# Changing a minibinder against a Minwuia protein

The target was the response regulatory domain-containing protein from Minwuia.

Target sequence: MSTRDIGGMEDGAATPSVVVIDDDRAGGEIIGRFIAGSGFTVRVESNVFAGLHAVRRAQPTVVLLDIQLPGIDGIEAAAMVHRYAPAAKVILMSGFPEQLSKASRDSLAAFAILEKPLPLPAIVDFVRRAVG

Starting binder: MAKKKKKKRSKRERRREEFLERAAEAFEMVLRRIKRSGHPSKRMVRLVRRLVRLFERAFIGGDRSLSILLKIIDALFDLIELLEEAEKKKRRRR

The two are predicted to dock like this:
Amino acid sequence: MSTRDIGGMEDGAATPSVVVIDDDRAGGEIIGRFIAGSGFTVRVESNVFAGLHAVRRAQPTVVLLDIQLPGIDGIEAAAMVHRYAPAAKVILMSGFPEQLSKASRDSLAAFAILEKPLPLPAIVDFVRRAVG
Amino acid sequence: MAKKKKKKRSKRERRREEFLERAAEAFEMVLRRIKRSGHPSKRMVRLVRRLVRLFERAFIGGDRSLSILLKIIDALFDLIELLEEAEKKKRRRR
């Protein structure tokens, strides 16, 4: 007996444990491949709307999120992630983490805030820690 | 250096407009799917009418608050899932 043969949106495709939302398609794809090569099922979205939909549908364990997203603020996106997947651990990436220290850090419910640039192995390490 | 406060406010507004435009594009695609599949349920029709009002409030009324964006997202995702359920039921035949 297999329930995965009956599902609608899960038409036999693996449910991602990690969703990457990064408007830099090339960068996000590279990050996604490195995470996948380290043993995670990953989905990469460059559109924040598509990314949030994927989060709602897949209920991932980890969401890796670039603060510099077109459409909405990455802090607002993190709040939307928690709305749709309350158990997900959100890892934010920022080139300017000091701009988060004003009012945003107090309301932020992120597992980690990583300063860009950082090496791909460091990103995977934080993903592993978030997964537990 | 230019006025940083003006740039930050303008950048946030641009990001919200981009998000609304992409959501509106998704809504148009869903509407085309509904037209192709035929008979929308009463619940689908109510969600479509709600989305039209929310988009009017955002684009015409200028209310681009996070609250309005979240309502648009919620309603659109609900509509997509209802449509997918209806399409799945048609294919099963029983």

All structures and binding effects here were computed, and only experiments could confirm them.

## The binder's helices 2 and 4

The first design changed the binder by Glu18Leu + Phe19His + Leu76Lys. On helix 2, Glu18 had hydrogen-bonded to the backbone of target Gly71, and Phe19 had rested on target Val48, Phe49 and Gly71. On helix 4, Leu76 had also met target Phe49.

This design was inferior by the score to the starting binder, which remained the current lead. It could not be placed reliably on the target. Putting polar groups against a greasy patch was a plausible cost, though no single change could be blamed.

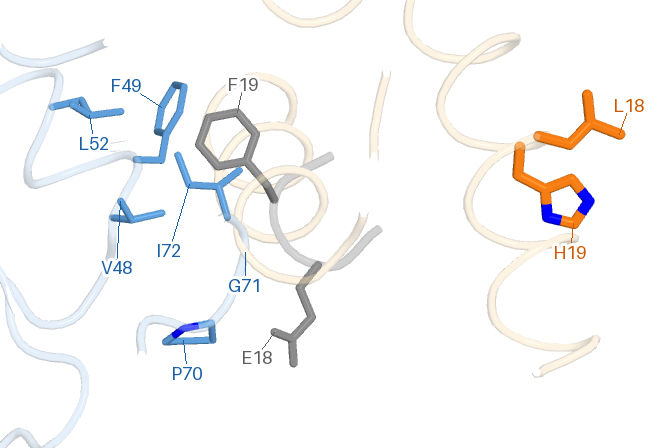
Phe19His and Glu18Leu laid onto the earlier pose near target Val48, Phe49 and Gly71, with old side chains gray, new ones orange and target residues blue. Dashes in these pictures mark polar contacts in a single prediction; some don't hold up in repeat predictions, and the text doesn't count them.

Arg16Lys + Glu84Arg altered two salt bridges, from binder Arg16 to target Glu76 and from binder Glu84 to target Arg57. The result was expected to be a weaker binder, and its position was uncertain. Lysine kept the charge at 16, so the reversal at 84 seemed the likelier cause.

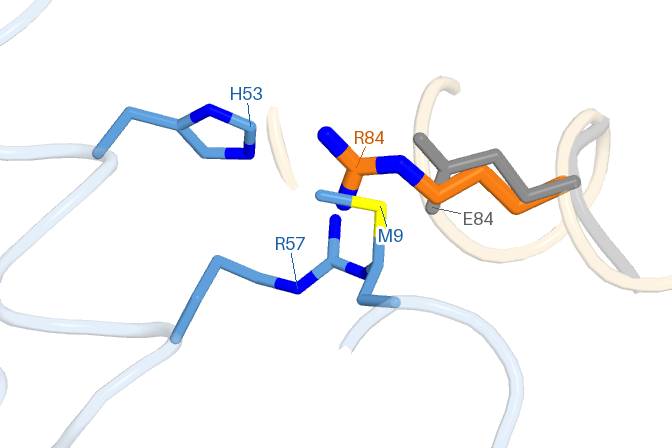
Glu84Arg laid onto the earlier pose near target His53 and Arg57.

Lys88Arg replaced a helix 4 residue that had no lasting contact with the target. By the score it was about level with the current lead, and it was not kept. Its placement was unclear too, so an uncertain pose did not always mean a poorer outcome.

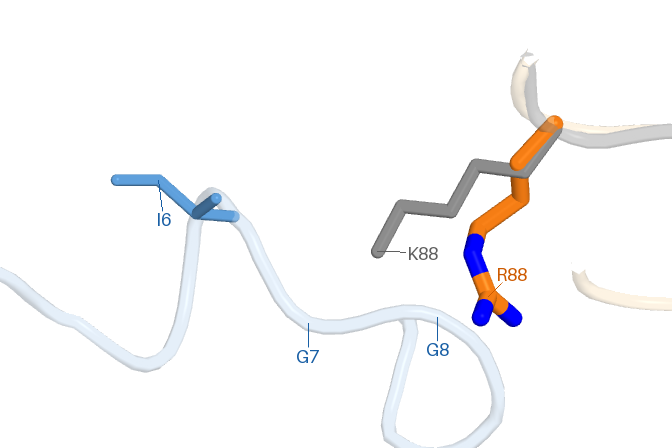
Lys88Arg laid onto the earlier pose near target Ile6, Gly7 and Gly8.

Phe19Tyr + Phe77Leu changed two of the binder's aromatic residues. Phe19 had lain against target Val48, Phe49 and Gly71, while Phe77 had reached target Phe49, Leu52, His53, Arg56 and Tyr84.

The pair proved inferior by the score and gave no dependable model of the complex. Leucine may have been too small to cover the ring's broad footprint, or tyrosine's hydroxyl may have been buried without a partner.

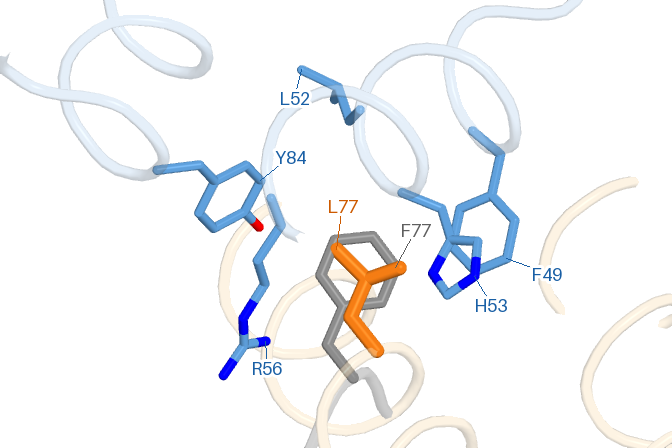
Phe77Leu among target Phe49, Leu52, His53, Arg56 and Tyr84.

## Around target Arg56 and Arg57

Glu81Lys reversed the charge of a binder residue that had formed a salt bridge with target Arg56 and leaned on target Arg57. A weaker binder was predicted. No new contacts could be trusted, but the change probably traded attraction for repulsion beside the two arginines.

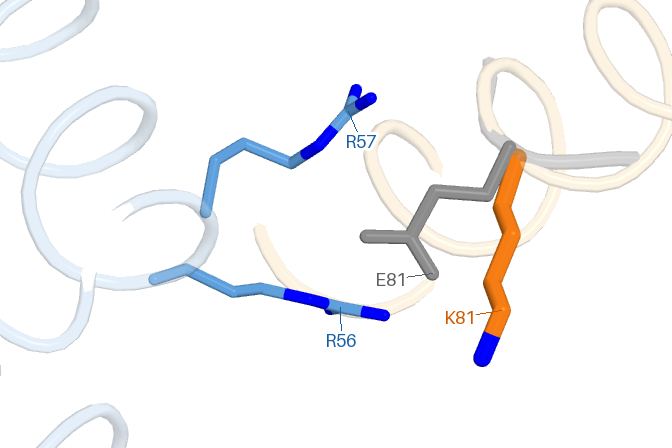
Glu81Lys laid onto the earlier pose beside target Arg56 and Arg57.

Next came Ala26Phe + Glu81Trp + Glu84Gln. Binder Ala26, on helix 2, had touched target Phe49, and the two glutamates had paired with target Arg56 and Arg57.

By the score, this was inferior to the current lead, and its binding geometry was unresolved. Any packing from the new rings may have failed to repay the lost salt bridges, or their bulk may itself have interfered.

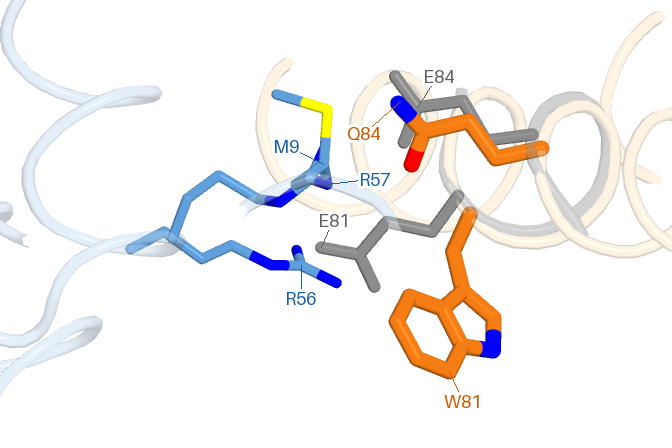
Glu84Gln and Glu81Trp laid onto the earlier pose near target Arg56 and Arg57.

Glu84Lys changed only the binder's salt-bridge partner for target Arg57. This design was expected to bind more weakly. Although it had no reliable pose, it showed that reversing this charge alone was costly, presumably because lysine faced another positive group.

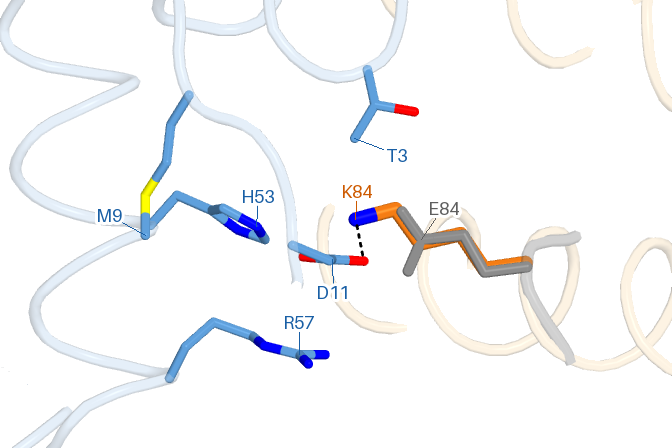
Glu84Lys with target Met9, His53 and Arg57.

Leu76Met + Glu81Leu + Glu84Lys replaced a binder leucine that had sat on target Phe49, along with the glutamates facing target Arg56 and Arg57. It came out inferior by the score, with no settled placement. Losing both acids could have accounted for that, which left methionine's own effect unknown.

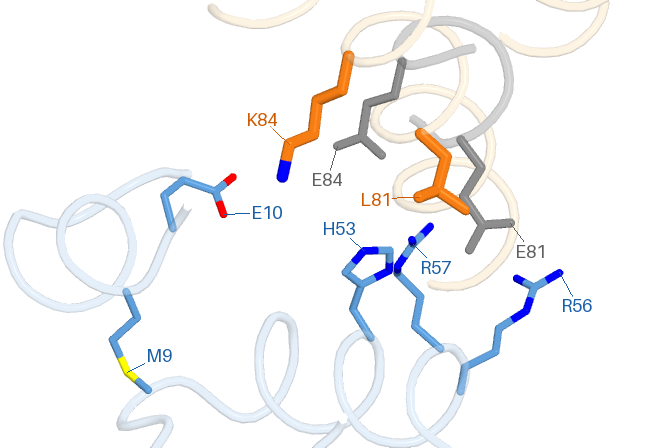
Glu81Leu and Glu84Lys with target His53, Arg56 and Arg57.

Ile73Val + Ile80Gln + Glu84Gln ran along binder helix 4. Ile73 had nestled against target Met80 and Tyr84, Ile80 had grazed target His53, and Glu84 had paired with target Arg57.

The prediction was for a weaker binder, whose contacts could not be assigned. Valine offered less nonpolar surface, and glutamine at 84 could not form a salt bridge; either loss, or the added polarity at 80, might have mattered.

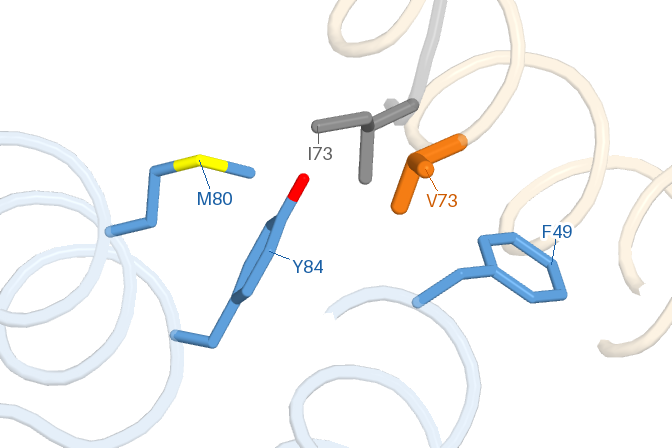
Ile73Val with target Phe49, Met80 and Tyr84.

Lys11Met + Glu81Arg changed a helix 2 lysine that had only brushed target Gln68 and the glutamate beside target Arg56 and Arg57. The design was inferior by the score, so the starting binder was still the current lead. The pose was doubtful, but the outcome matched Glu81Lys and suggested the same repulsion.

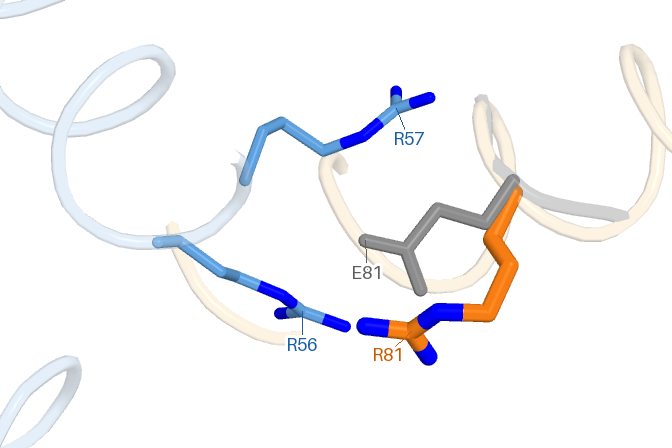
Glu81Arg laid onto the earlier pose beside target Arg56 and Arg57.

## Around target Met80

Leu66Met changed a helix 4 residue that had made only glancing contact with target Glu76 and Met80. It was superior by the score and became the current lead.

Binder Met66 now packed against both residues, probably because its longer, flexible chain reached where branched leucine could not. Elsewhere, binder Leu70 gained contact with target Arg83, while binder Ala26 lost contact with target Phe49.

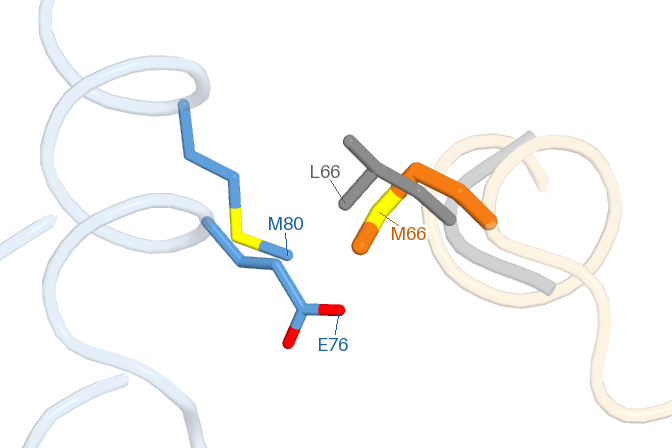
Leu66Met with target Glu76 and Met80.

Met66Phe + Ile73Leu replaced that methionine, which had lain on target Glu76 and Met80, and the isoleucine against target Met80 and Tyr84. A stronger binder was expected, and both changes were carried forward.

Phe66 kept the same partners, while Leu73 met target Phe49 and Met80. Binder Ile80 settled against target His53, and binder Glu18 lost its hydrogen bond to target Gly71. The broad ring and differently branched chain may have improved the nonpolar fit, but their contributions were not separated.

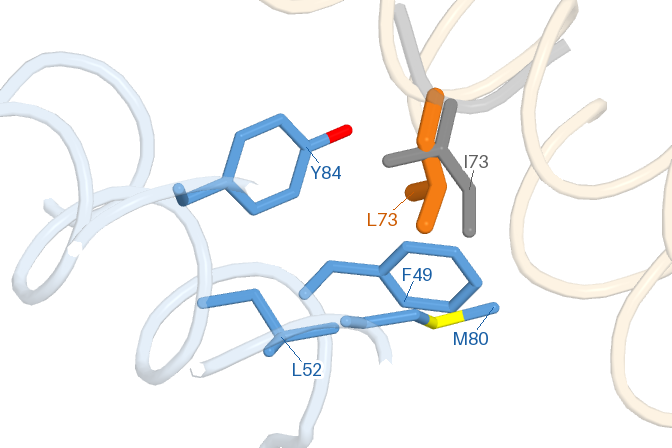
Ile73Leu among target Phe49, Leu52, Met80 and Tyr84.

Leu73Arg then changed the binder residue lying against target Phe49 and Met80. This design was far inferior by the score and was dropped. Arg73 found no stable partner, and the binder adopted a different pose. Burying a charge between those nonpolar side chains was probably too costly for the original arrangement to hold.

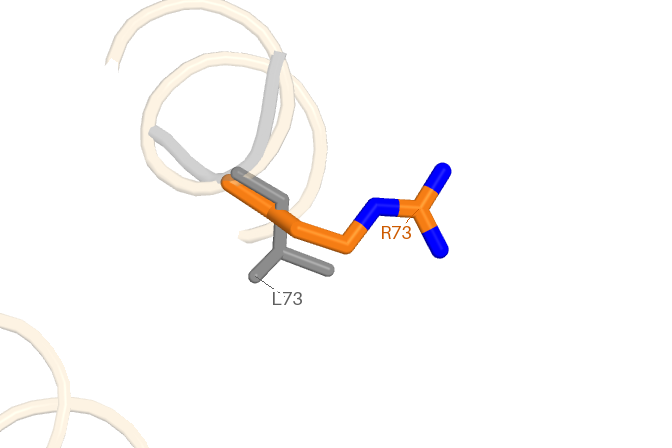
Leu73Arg with the old binder laid onto the new pose and no target residue near enough to draw.

## Target Phe49 and the interface margins

Lys88His + Arg92Lys changed two residues late in binder helix 4, neither in steady contact with the target. Predicted binding was essentially unchanged, and the current lead stayed. The replacements made no lasting contacts either, which likely explained the tie, although binder Ile80 lost its packing against target His53.

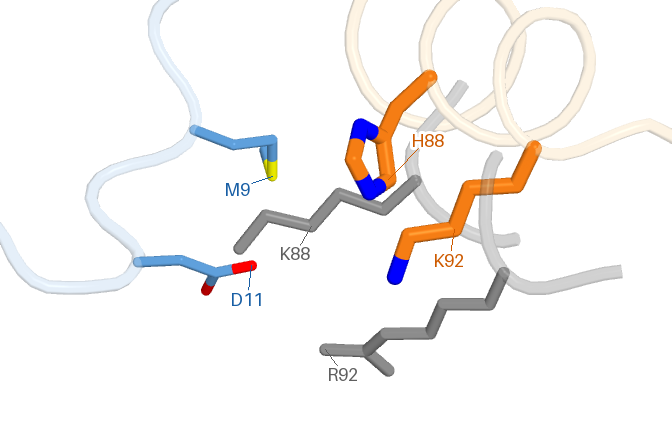
Lys88His and Arg92Lys with target Met9 and Asp11.

Ala23Leu enlarged a helix 2 side chain that had touched target Phe49. The design was expected to be a stronger binder and took over as the current lead. Leu23 met the same ring, plausibly covering more of it than a methyl group could. Binder Asp74 also gained packing against target Tyr84.

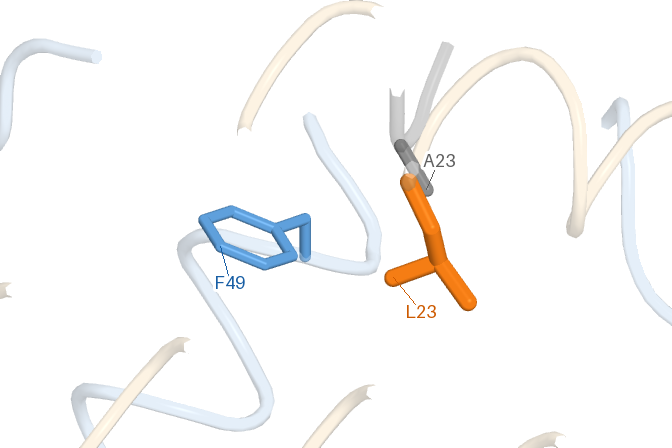
Ala23Leu beside target Phe49.

Ala26Asn + His39Ile + Arg94Gln changed binder Ala26, by then back against target Phe49, and two loop residues without persistent target contacts. The combination was superior by the score, and all three changes were kept.

Asn26 still lay on target Phe49, while Ile39 and Gln94 made no steady contacts. The contacts did not explain the gain, and no change could be credited alone.

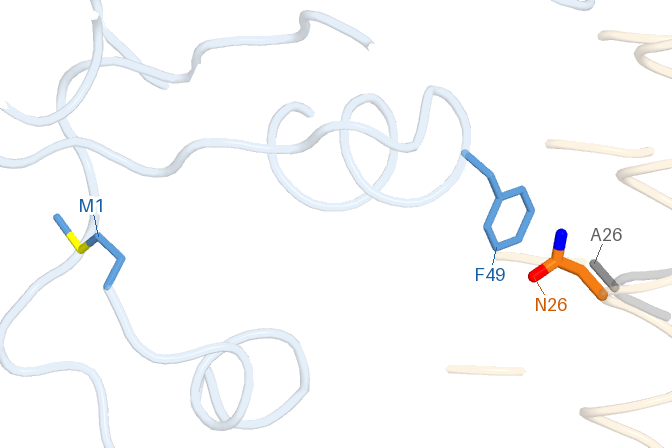
Ala26Asn with target Met1 and Phe49.

Arg92Ala shortened a helix 4 side chain that had no regular partner on the target. The score hardly moved, and the change was not adopted. Ala92 also lacked a partner, consistent with a position that contributed little to the interface.

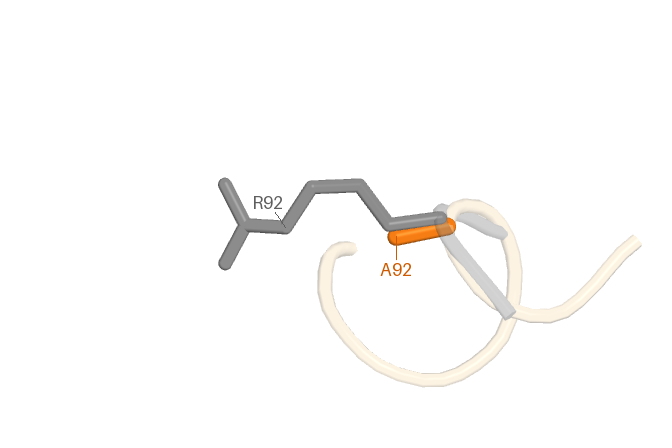
Arg92Ala with the old binder laid onto the new pose and no target residue near enough to draw.

## The whole interface

The best design carried Ala23Leu + Ala26Asn + His39Ile + Leu66Phe + Ile73Leu + Arg94Gln. It was far superior to the starting binder by the score, and its interface was modelled with confidence.

Final binder: MAKKKKKKRSKRERRREEFLERLAENFEMVLRRIKRSGIPSKRMVRLVRRLVRLFERAFIGGDRSFSILLKILDALFDLIELLEEAEKKKRRRQ

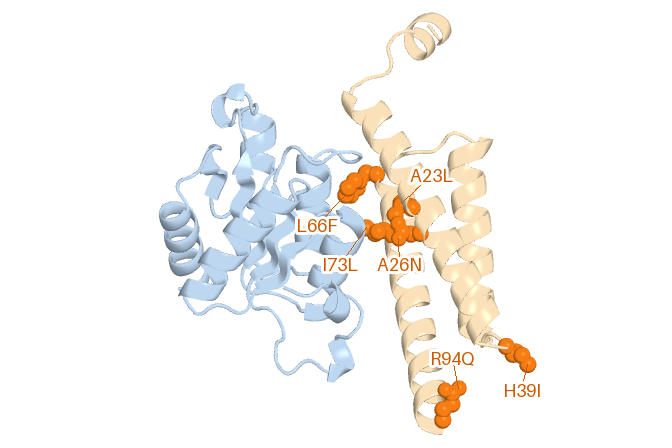
The final complex, with the target pale blue, the binder pale orange and side chains differing from the start as orange spheres.

The predictions favored nonpolar coverage of target Phe49, Met80 and Tyr84, supplied by binder Phe19, Leu23, Phe66, Leu70, Leu73, Leu76, Phe77 and Ile80. Single changes supported leucine over alanine at 23 and methionine over leucine at 66, whereas Phe66, Leu73 and Asn26 were supported only in combinations.

Around that center, the favored design matched the target's charges. Binder Arg12 paired with target Asp73 and Glu76, and binder Arg16 with target Glu76. Among the binder's acids, Asp74 paired with target Arg83, Asp78 and Glu81 with target Arg56, and Glu84 with target Arg57.

The predictions argued most clearly against arginine at binder position 73 and positive charges at 81 or 84. Combined changes also cautioned against neutralizing those two acids or replacing Phe19, Leu76 or Phe77, while the changes tried at 88 and 92 made little difference.